The target was hemerythrin from Flexistipes, possibly a single domain of the full protein.

Target sequence: MKSTEQLKNEHEGIKIMLEVLESIAEQVEKGRVSRLEDNDIRNTVTFFREFADKCHHTKEERELFPTLEKAGIQKEGGPIGVMLDEHEMGRNHIRAMLESLDDLAESEIAAEKFVDNAYAYVELLRQHIEKENDILFRMADLSLGSDMDNKLFQRFEEIEVKEMGEGTHEKYHKMIDEYRKKFLR

Starting design, a 71-residue minibinder: DEAEEAEIEEARKLIRELLEEVEENLDGDVSDLMEQLEEILEKLEKKAPLSAVAPELFAVMDAVKAKERAQ

The predicted pose of the binder on its target:
Amino acid sequence: MKSTEQLKNEHEGIKIMLEVLESIAEQVEKGRVSRLEDNDIRNTVTFFREFADKCHHTKEERELFPTLEKAGIQKEGGPIGVMLDEHEMGRNHIRAMLESLDDLAESEIAAEKFVDNAYAYVELLRQHIEKENDILFRMADLSLGSDMDNKLFQRFEEIEVKEMGEGTHEKYHKMIDEYRKKFLR
Amino acid sequence: DEAEEAEIEEARKLIRELLEEVEENLDGDVSDLMEQLEEILEKLEKKAPLSAVAPELFAVMDAVKAKERAQ
Repeated sequence: MKSTEQLKNEHEGIKIMLEVLESIAEQVEKGRVSRLEDNDIRNTVTFFREFADKCHHTKEERELFPTLEKAGIQKEGGPIGVMLDEHEMGRNHIRAMLESLDDLAESEIAAEKFVDNAYAYVELLRQHIEKENDILFRMADLSLGSDMDNKLFQRFEEIEVKEMGEGTHEKYHKMIDEYRKKFLR
Repeated sequence: DEAEEAEIEEARKLIRELLEEVEENLDGDVSDLMEQLEEILEKLEKKAPLSAVAPELFAVMDAVKAKERAQ
């Protein structure tokens, strides 16, 4: 379906940036903050806040998951509740990373907070993506007809424009390409 | 009905792959993980809907990855 294919395509970009975040966290852990540009660290965490959470998870939480609930897929005691709990855990890790950024070079406590939350976020989101791709999105593809798929796809496009602004989604795709080359050689 | 059967068969394939991963790649006592995966597989063979077993499957998927990382 177009809606789940869009989300899976976004997962591919998110997985690349998880490798970038892991590479950054490794350098911070080794005391190599001075080898990193300050903007690169902040831009990487901001990518997860804006692209992965504010845009991608909003599409899921506001449109996909309620649609699946109406189709009979349970929230509480079911797979949707698990995904929502993991979204919230991810937000807490993003928040903790953002809070640590101003003191990274000066405070071992800030550096440890960043590293612990970055590694936890990478592990959480990799597993989360697998569960969505392999299980939840397959249930969606089998539960939803083409009319509902078209409606979801339209609402996803509206969320992208409204929540991120025109052209911002393309900006993040360019960032993914740039950071892959910069950090993943 | 055909779509539901295809969904269940894909989930069975995933579980069999996890069973192989546990047996071949994980050290130590894995009997609890193996038992959980086999119970889920049995439920799917008896055609329980995937949505009913999904939280249990998610938990085992997480546990397998956590054990792999700790090694």

The site comprised a loop and helix between G72 and E86 of the target, together with a helical stretch from E123 to S143. Below, residues numbered 72 or higher are the target's, and all others are the binder's.

All structures were computer models, and the effects on binding were predicted from them rather than measured. Each trial was compared with the baseline, the best design up to that point.

## Trial 1: L14A/K43I

L14, in binder helix 1, lay against the target's I135, while K43, in helix 2, had no stable target contact. With L14A/K43I, predicted binding was reduced, and both swaps were dropped. Neither new residue engaged the target, so lost hydrophobic contact with I135 was the likelier cause.

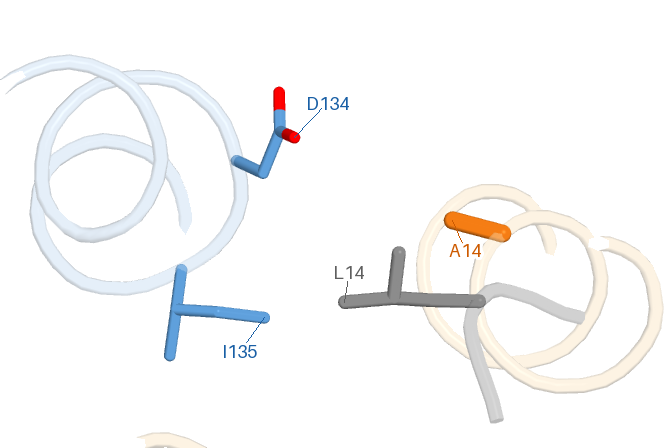
L14A beside target D134 and I135, with the old side chain gray, the new one orange and target residues blue. Only one of the repeated predictions is pictured each time, with dashes for its possible hydrogen bonds; the text counts only contacts that most of the models share.

## Trial 2: E7I/A54S

E7, in helix 1, touched M139 and L142, and A54, in helix 3, touched P79. The modelled interface deteriorated, and the baseline stood. I7 reached only L142, while S54 stayed against P79. Either losing M139 or placing a hydroxyl beside a nonpolar proline could have been responsible.

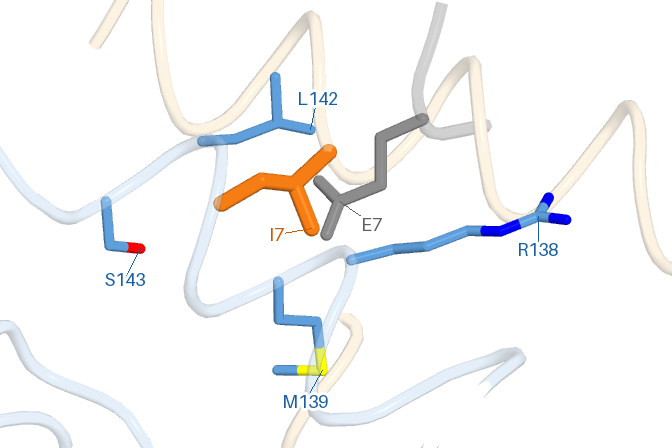
E7I with target R138, M139, L142 and S143.

## Trial 3: R69K

R69, near the end of helix 3, rested against E123 and formed a salt bridge with it. Lysine left predicted binding essentially unchanged and was not adopted. K69 preserved the bridge, suggesting that either positive side chain served.

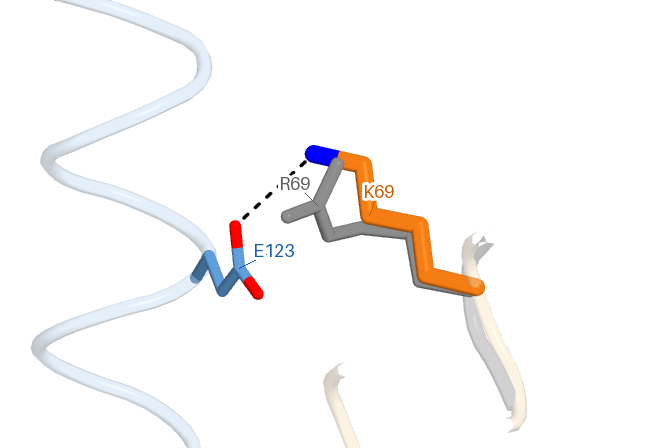
R69K with target E123.

## Trial 4: E7D/L57I

These swaps shortened E7, beside M139 and L142, and reshaped L57, a helix 3 contact of I135. They made little predicted difference, so neither was kept. D7 touched R138 and L142, the binder's E10 gained contact with R138, and I57 still met I135. The new contacts may have offset the loss of M139.

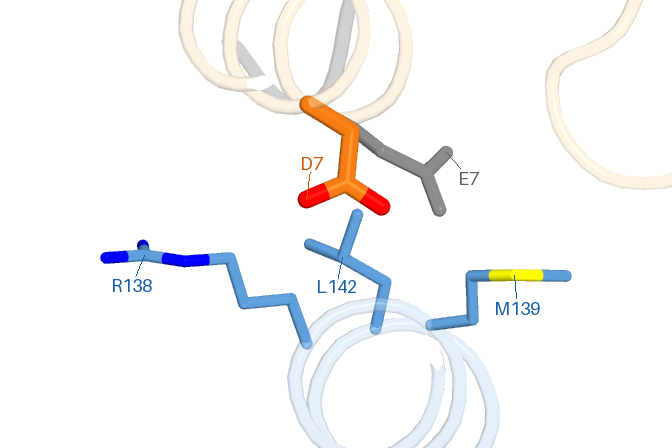
E7D with target R138, M139 and L142.

## Trial 5: E7R/P55Q

E7 lay against M139 and L142, and P55, in helix 3, against G78. The pair was expected to hurt greatly and was discarded. The variant could not be placed reliably on the target, leaving no contacts to interpret. Repulsion between R7 and R138, or loss of the compact proline, were possible causes.

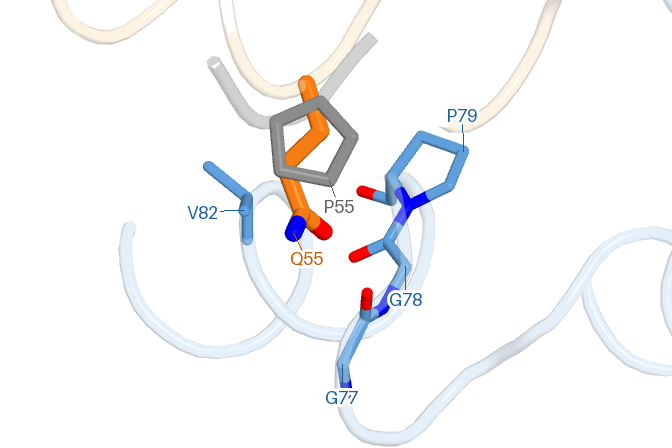
P55Q, laid onto the earlier design's pose, with target G77, G78, P79 and V82.

## Trial 6: F58V

The ring of F58, in helix 3, sat among P79, V82, M83, K131 and I135. Valine sharply reduced predicted binding, so phenylalanine stayed. No dependable binding arrangement emerged, probably because valine was too small to span the two target helices.

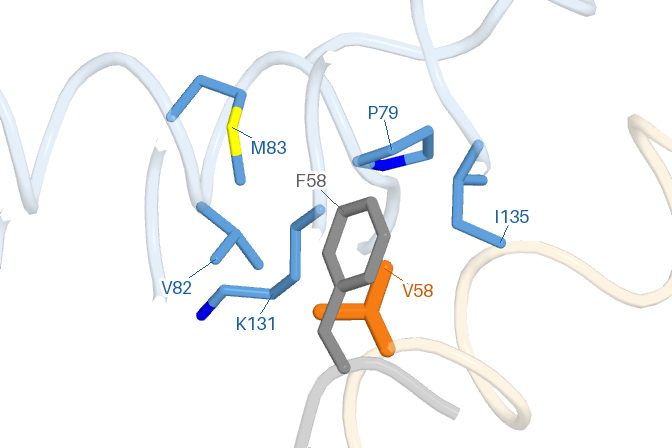
F58V with target P79, V82, M83, K131 and I135.

## Trial 7: K65L

K65, in helix 3, touched Q127. With leucine there, the modelled interface was about as good, and the baseline was retained. L65 met R126 and Q127, and the binder's D62 settled against Q127 and K131. However, R69 lost its E123 bridge and approached the similarly charged R126, so gains and losses plausibly cancelled.

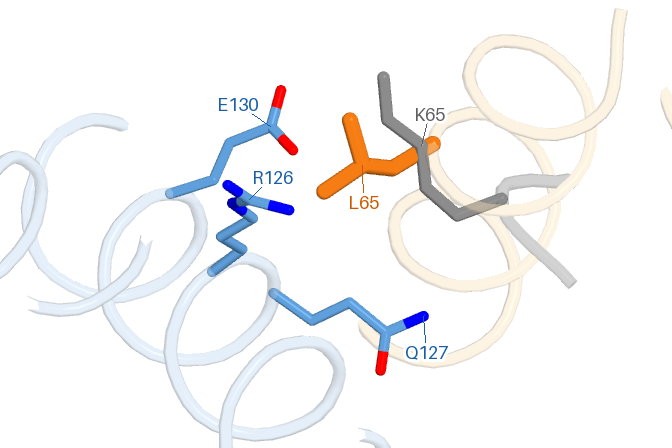
K65L with target R126, Q127 and E130.

## Trial 8: E7L/A63K

E7 contacted M139 and L142, whereas A63, in helix 3, had no lasting target partner. Predicted binding improved, and this became the baseline. L7 kept both neighbours, K63 stayed unengaged, and D62 gained contact with Q127. Leucine probably suited the nonpolar patch better than glutamate, and it reached M139 where isoleucine had not, though neither swap was tested alone.

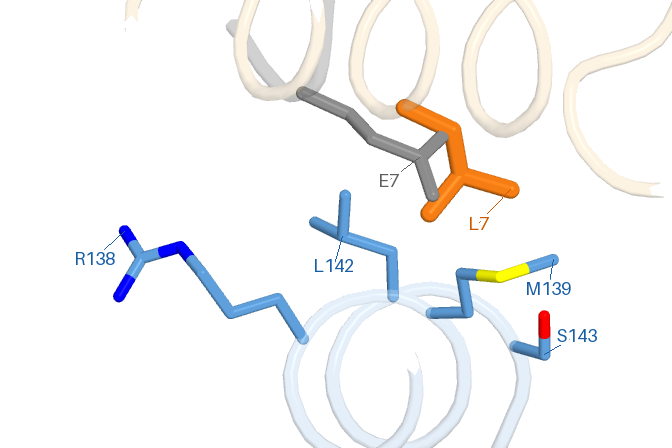
E7L with target R138, M139, L142 and S143.

## Trial 9: L50K/D62N

In helix 3, L50 touched M139. D62 formed a salt bridge with K131 and a backbone hydrogen bond with Q127, while lying near the acidic E86. The modelled interface deteriorated severely, and the pair was rejected. The binder's placement became uncertain. Adding charge at a hydrophobic contact and removing it from a salt bridge could each have contributed.

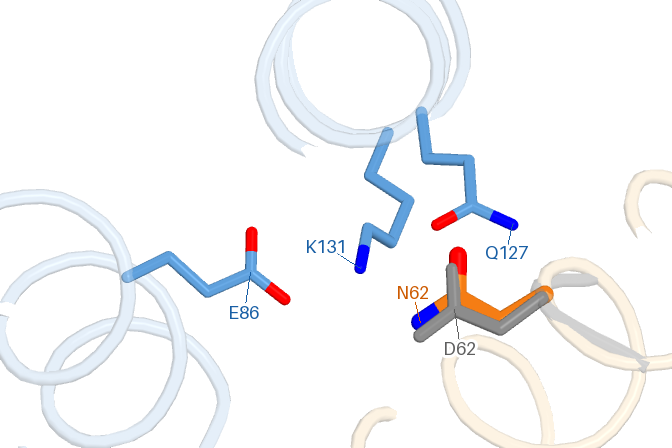
D62N, laid onto the earlier design's pose, with target E86, Q127 and K131.

## Trial 10: A3V/A66R

A3, in helix 1, only grazed L142, as A66, in helix 3, did Q127. Together the swaps were expected to help, and both were carried forward. V3 met S143, while R66 just brushed E123 and Q127. The binder's S51 traded I73 for Q74, hydrogen bonding to its backbone, and K65 reached R126. Valine's added bulk may have helped seat the interface edge.

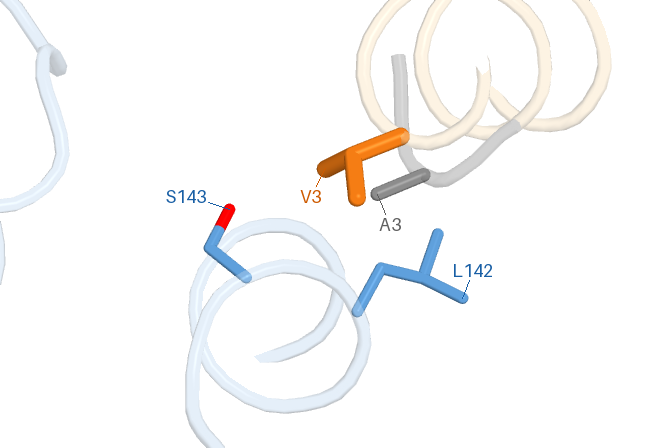
A3V with target L142 and S143.

## Trial 11: P55Y

P55 now rested against G78 and V82. Tyrosine reduced predicted binding and was not kept. Y55 additionally touched G77, but L50 lost M139, and D62 lost Q127, whose backbone hydrogen bond passed to the binder's M61. The large ring seemed to shift helix 3.

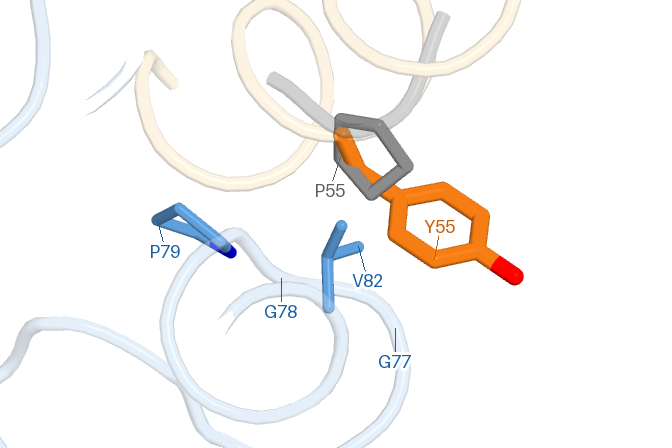
P55Y with target G77, G78, P79 and V82.

## Trial 12: M61R

M61, in helix 3, lay across E130, K131 and I135. Arginine was expected to hurt badly, and methionine remained. R61 formed salt bridges with E130 and D134 but left K131 and I135. D62 lost its backbone hydrogen bond, and K65 lost R126 and Q127. The new charge pairs apparently could not repay the disrupted packing.

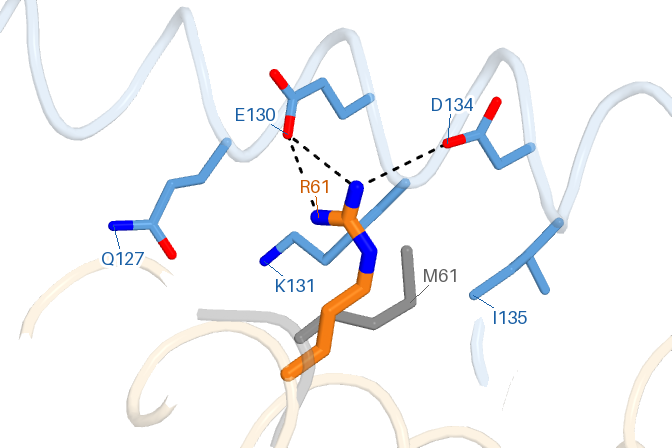
M61R with target Q127, E130, K131, D134 and I135.

## Trial 13: L14F

L14 contacted D134 and I135 in this baseline. The modelled interface improved with phenylalanine, which was adopted. F14 had the same partners, so its ring probably covered them more fully, consistent with the setback when alanine was tried there.

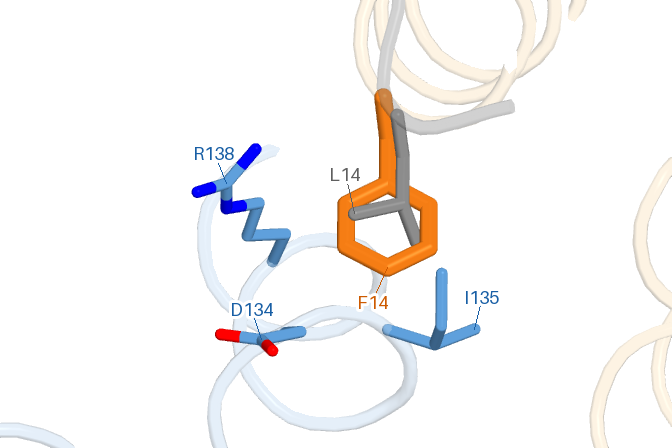
L14F with target D134, I135 and R138.

## Trial 14: R66A

R66 had by now formed a salt bridge with E123. On reverting it to alanine, predicted binding held about level, and the baseline kept arginine. A66 only skimmed E123 and Q127. The bridge thus appeared dispensable, indirectly pointing to A3V as the useful swap in trial 10.

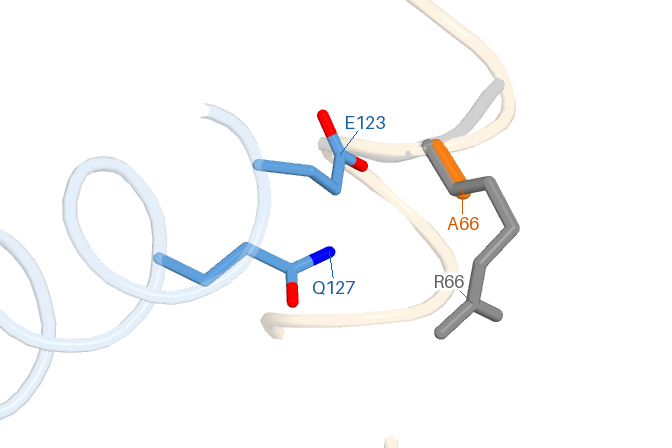
R66A with target E123 and Q127.

## Trial 15: E10D

E10, in helix 1, formed a salt bridge with R138 and touched L142. Shortening it to aspartate improved predicted binding and gave a new baseline. D10 kept both interactions, so the contacts did not explain the gain.

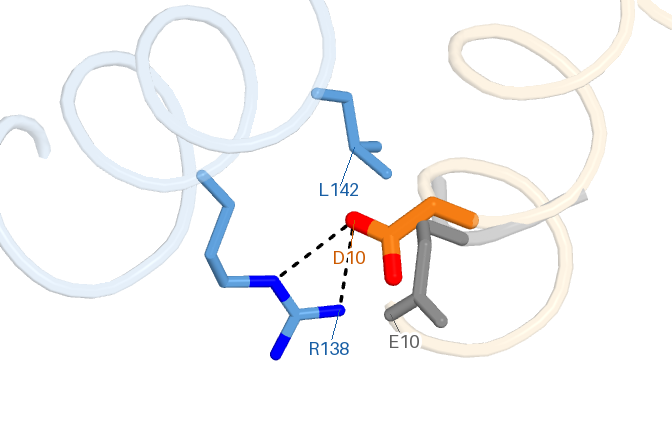
E10D with target R138 and L142.

## Trial 16: F58Y/K65Q

F58 occupied its pocket between the target helices, while K65 touched R126 and Q127 and formed a salt bridge with E130. Predicted binding was greatly reduced, and both swaps were abandoned. Y58 kept the same neighbours. Q65 touched E123 and Q127 and hydrogen bonded to the E123 backbone, but gave up E130 and R126. The V3 contact with S143, the D10 salt bridge and the D62 backbone hydrogen bond also disappeared. A buried hydroxyl, the missing charge or both may have been responsible.

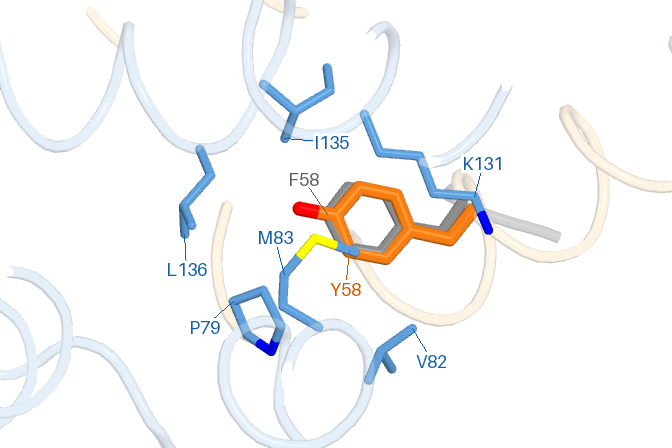
F58Y with target P79, V82, M83, K131, I135 and L136.

## Trial 17: D62M

D62 still paired with K131 and bonded with Q127, close to E86. With methionine, the modelled interface deteriorated markedly, and the swap was dropped. The binder took a different pose, with M62 against K131 and I135. The salt bridge had probably helped position it, outweighing any repulsion from E86.

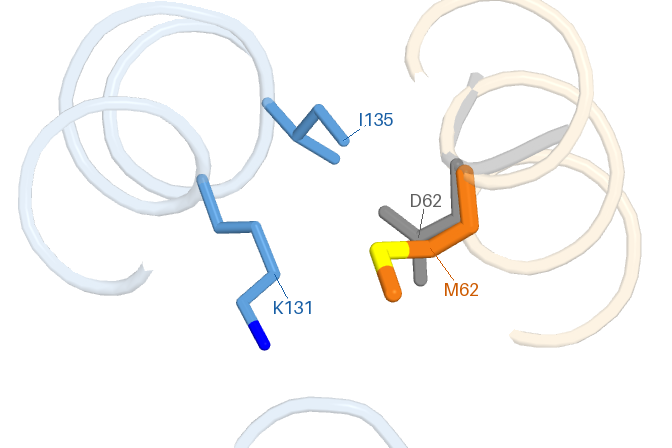
D62M, with the old binder laid onto the new pose, beside target K131 and I135.

## Final design

The best design was the baseline from trial 15, carrying A3V/E7L/E10D/L14F/A63K/A66R. Its predicted binding was far better than the starting design's, and its interface was modelled with confidence.

Final sequence: DEVEEALIEDARKFIRELLEEVEENLDGDVSDLMEQLEEILEKLEKKAPLSAVAPELFAVMDKVKRKERAQ

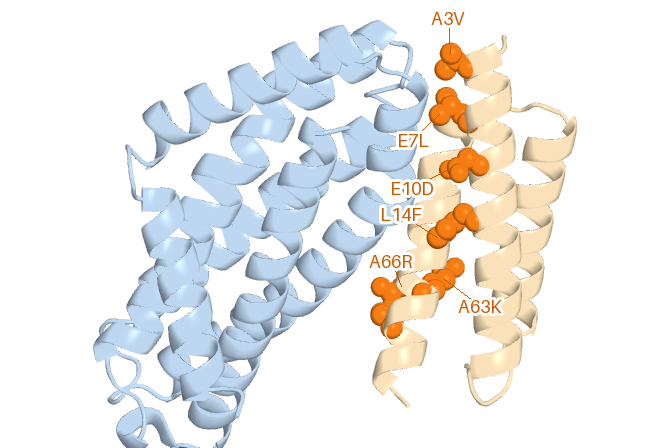
The final complex, with the target pale blue, the binder pale orange and side chains that differ from the start as orange spheres.

## What the predictions favored

The predictions favored a hydrophobic centre on binder helix 3: phenylalanine at 58 between the target helices, methionine at 61 and an aliphatic residue at 57 against I135, and compact A54 and P55 near G78 and P79. Around it, the best design placed an aromatic ring at 14 over I135, leucines at 7 and 50 against M139, and valine at 3 beside S143.

The favored polar contacts were aspartate at 62 for K131 and aspartate at 10 for R138, with S51 bonding to the Q74 backbone. The end of helix 3 was more tolerant, as K65L, R66A and R69K each changed little.

The clearest things to avoid were a small side chain at 58, arginine at 61, a nonpolar replacement at 62 and a bulky ring at 55. Evidence against alanine at 14, positive charge at 7 or 50, and tyrosine at 58 was less direct, because each came with a second swap.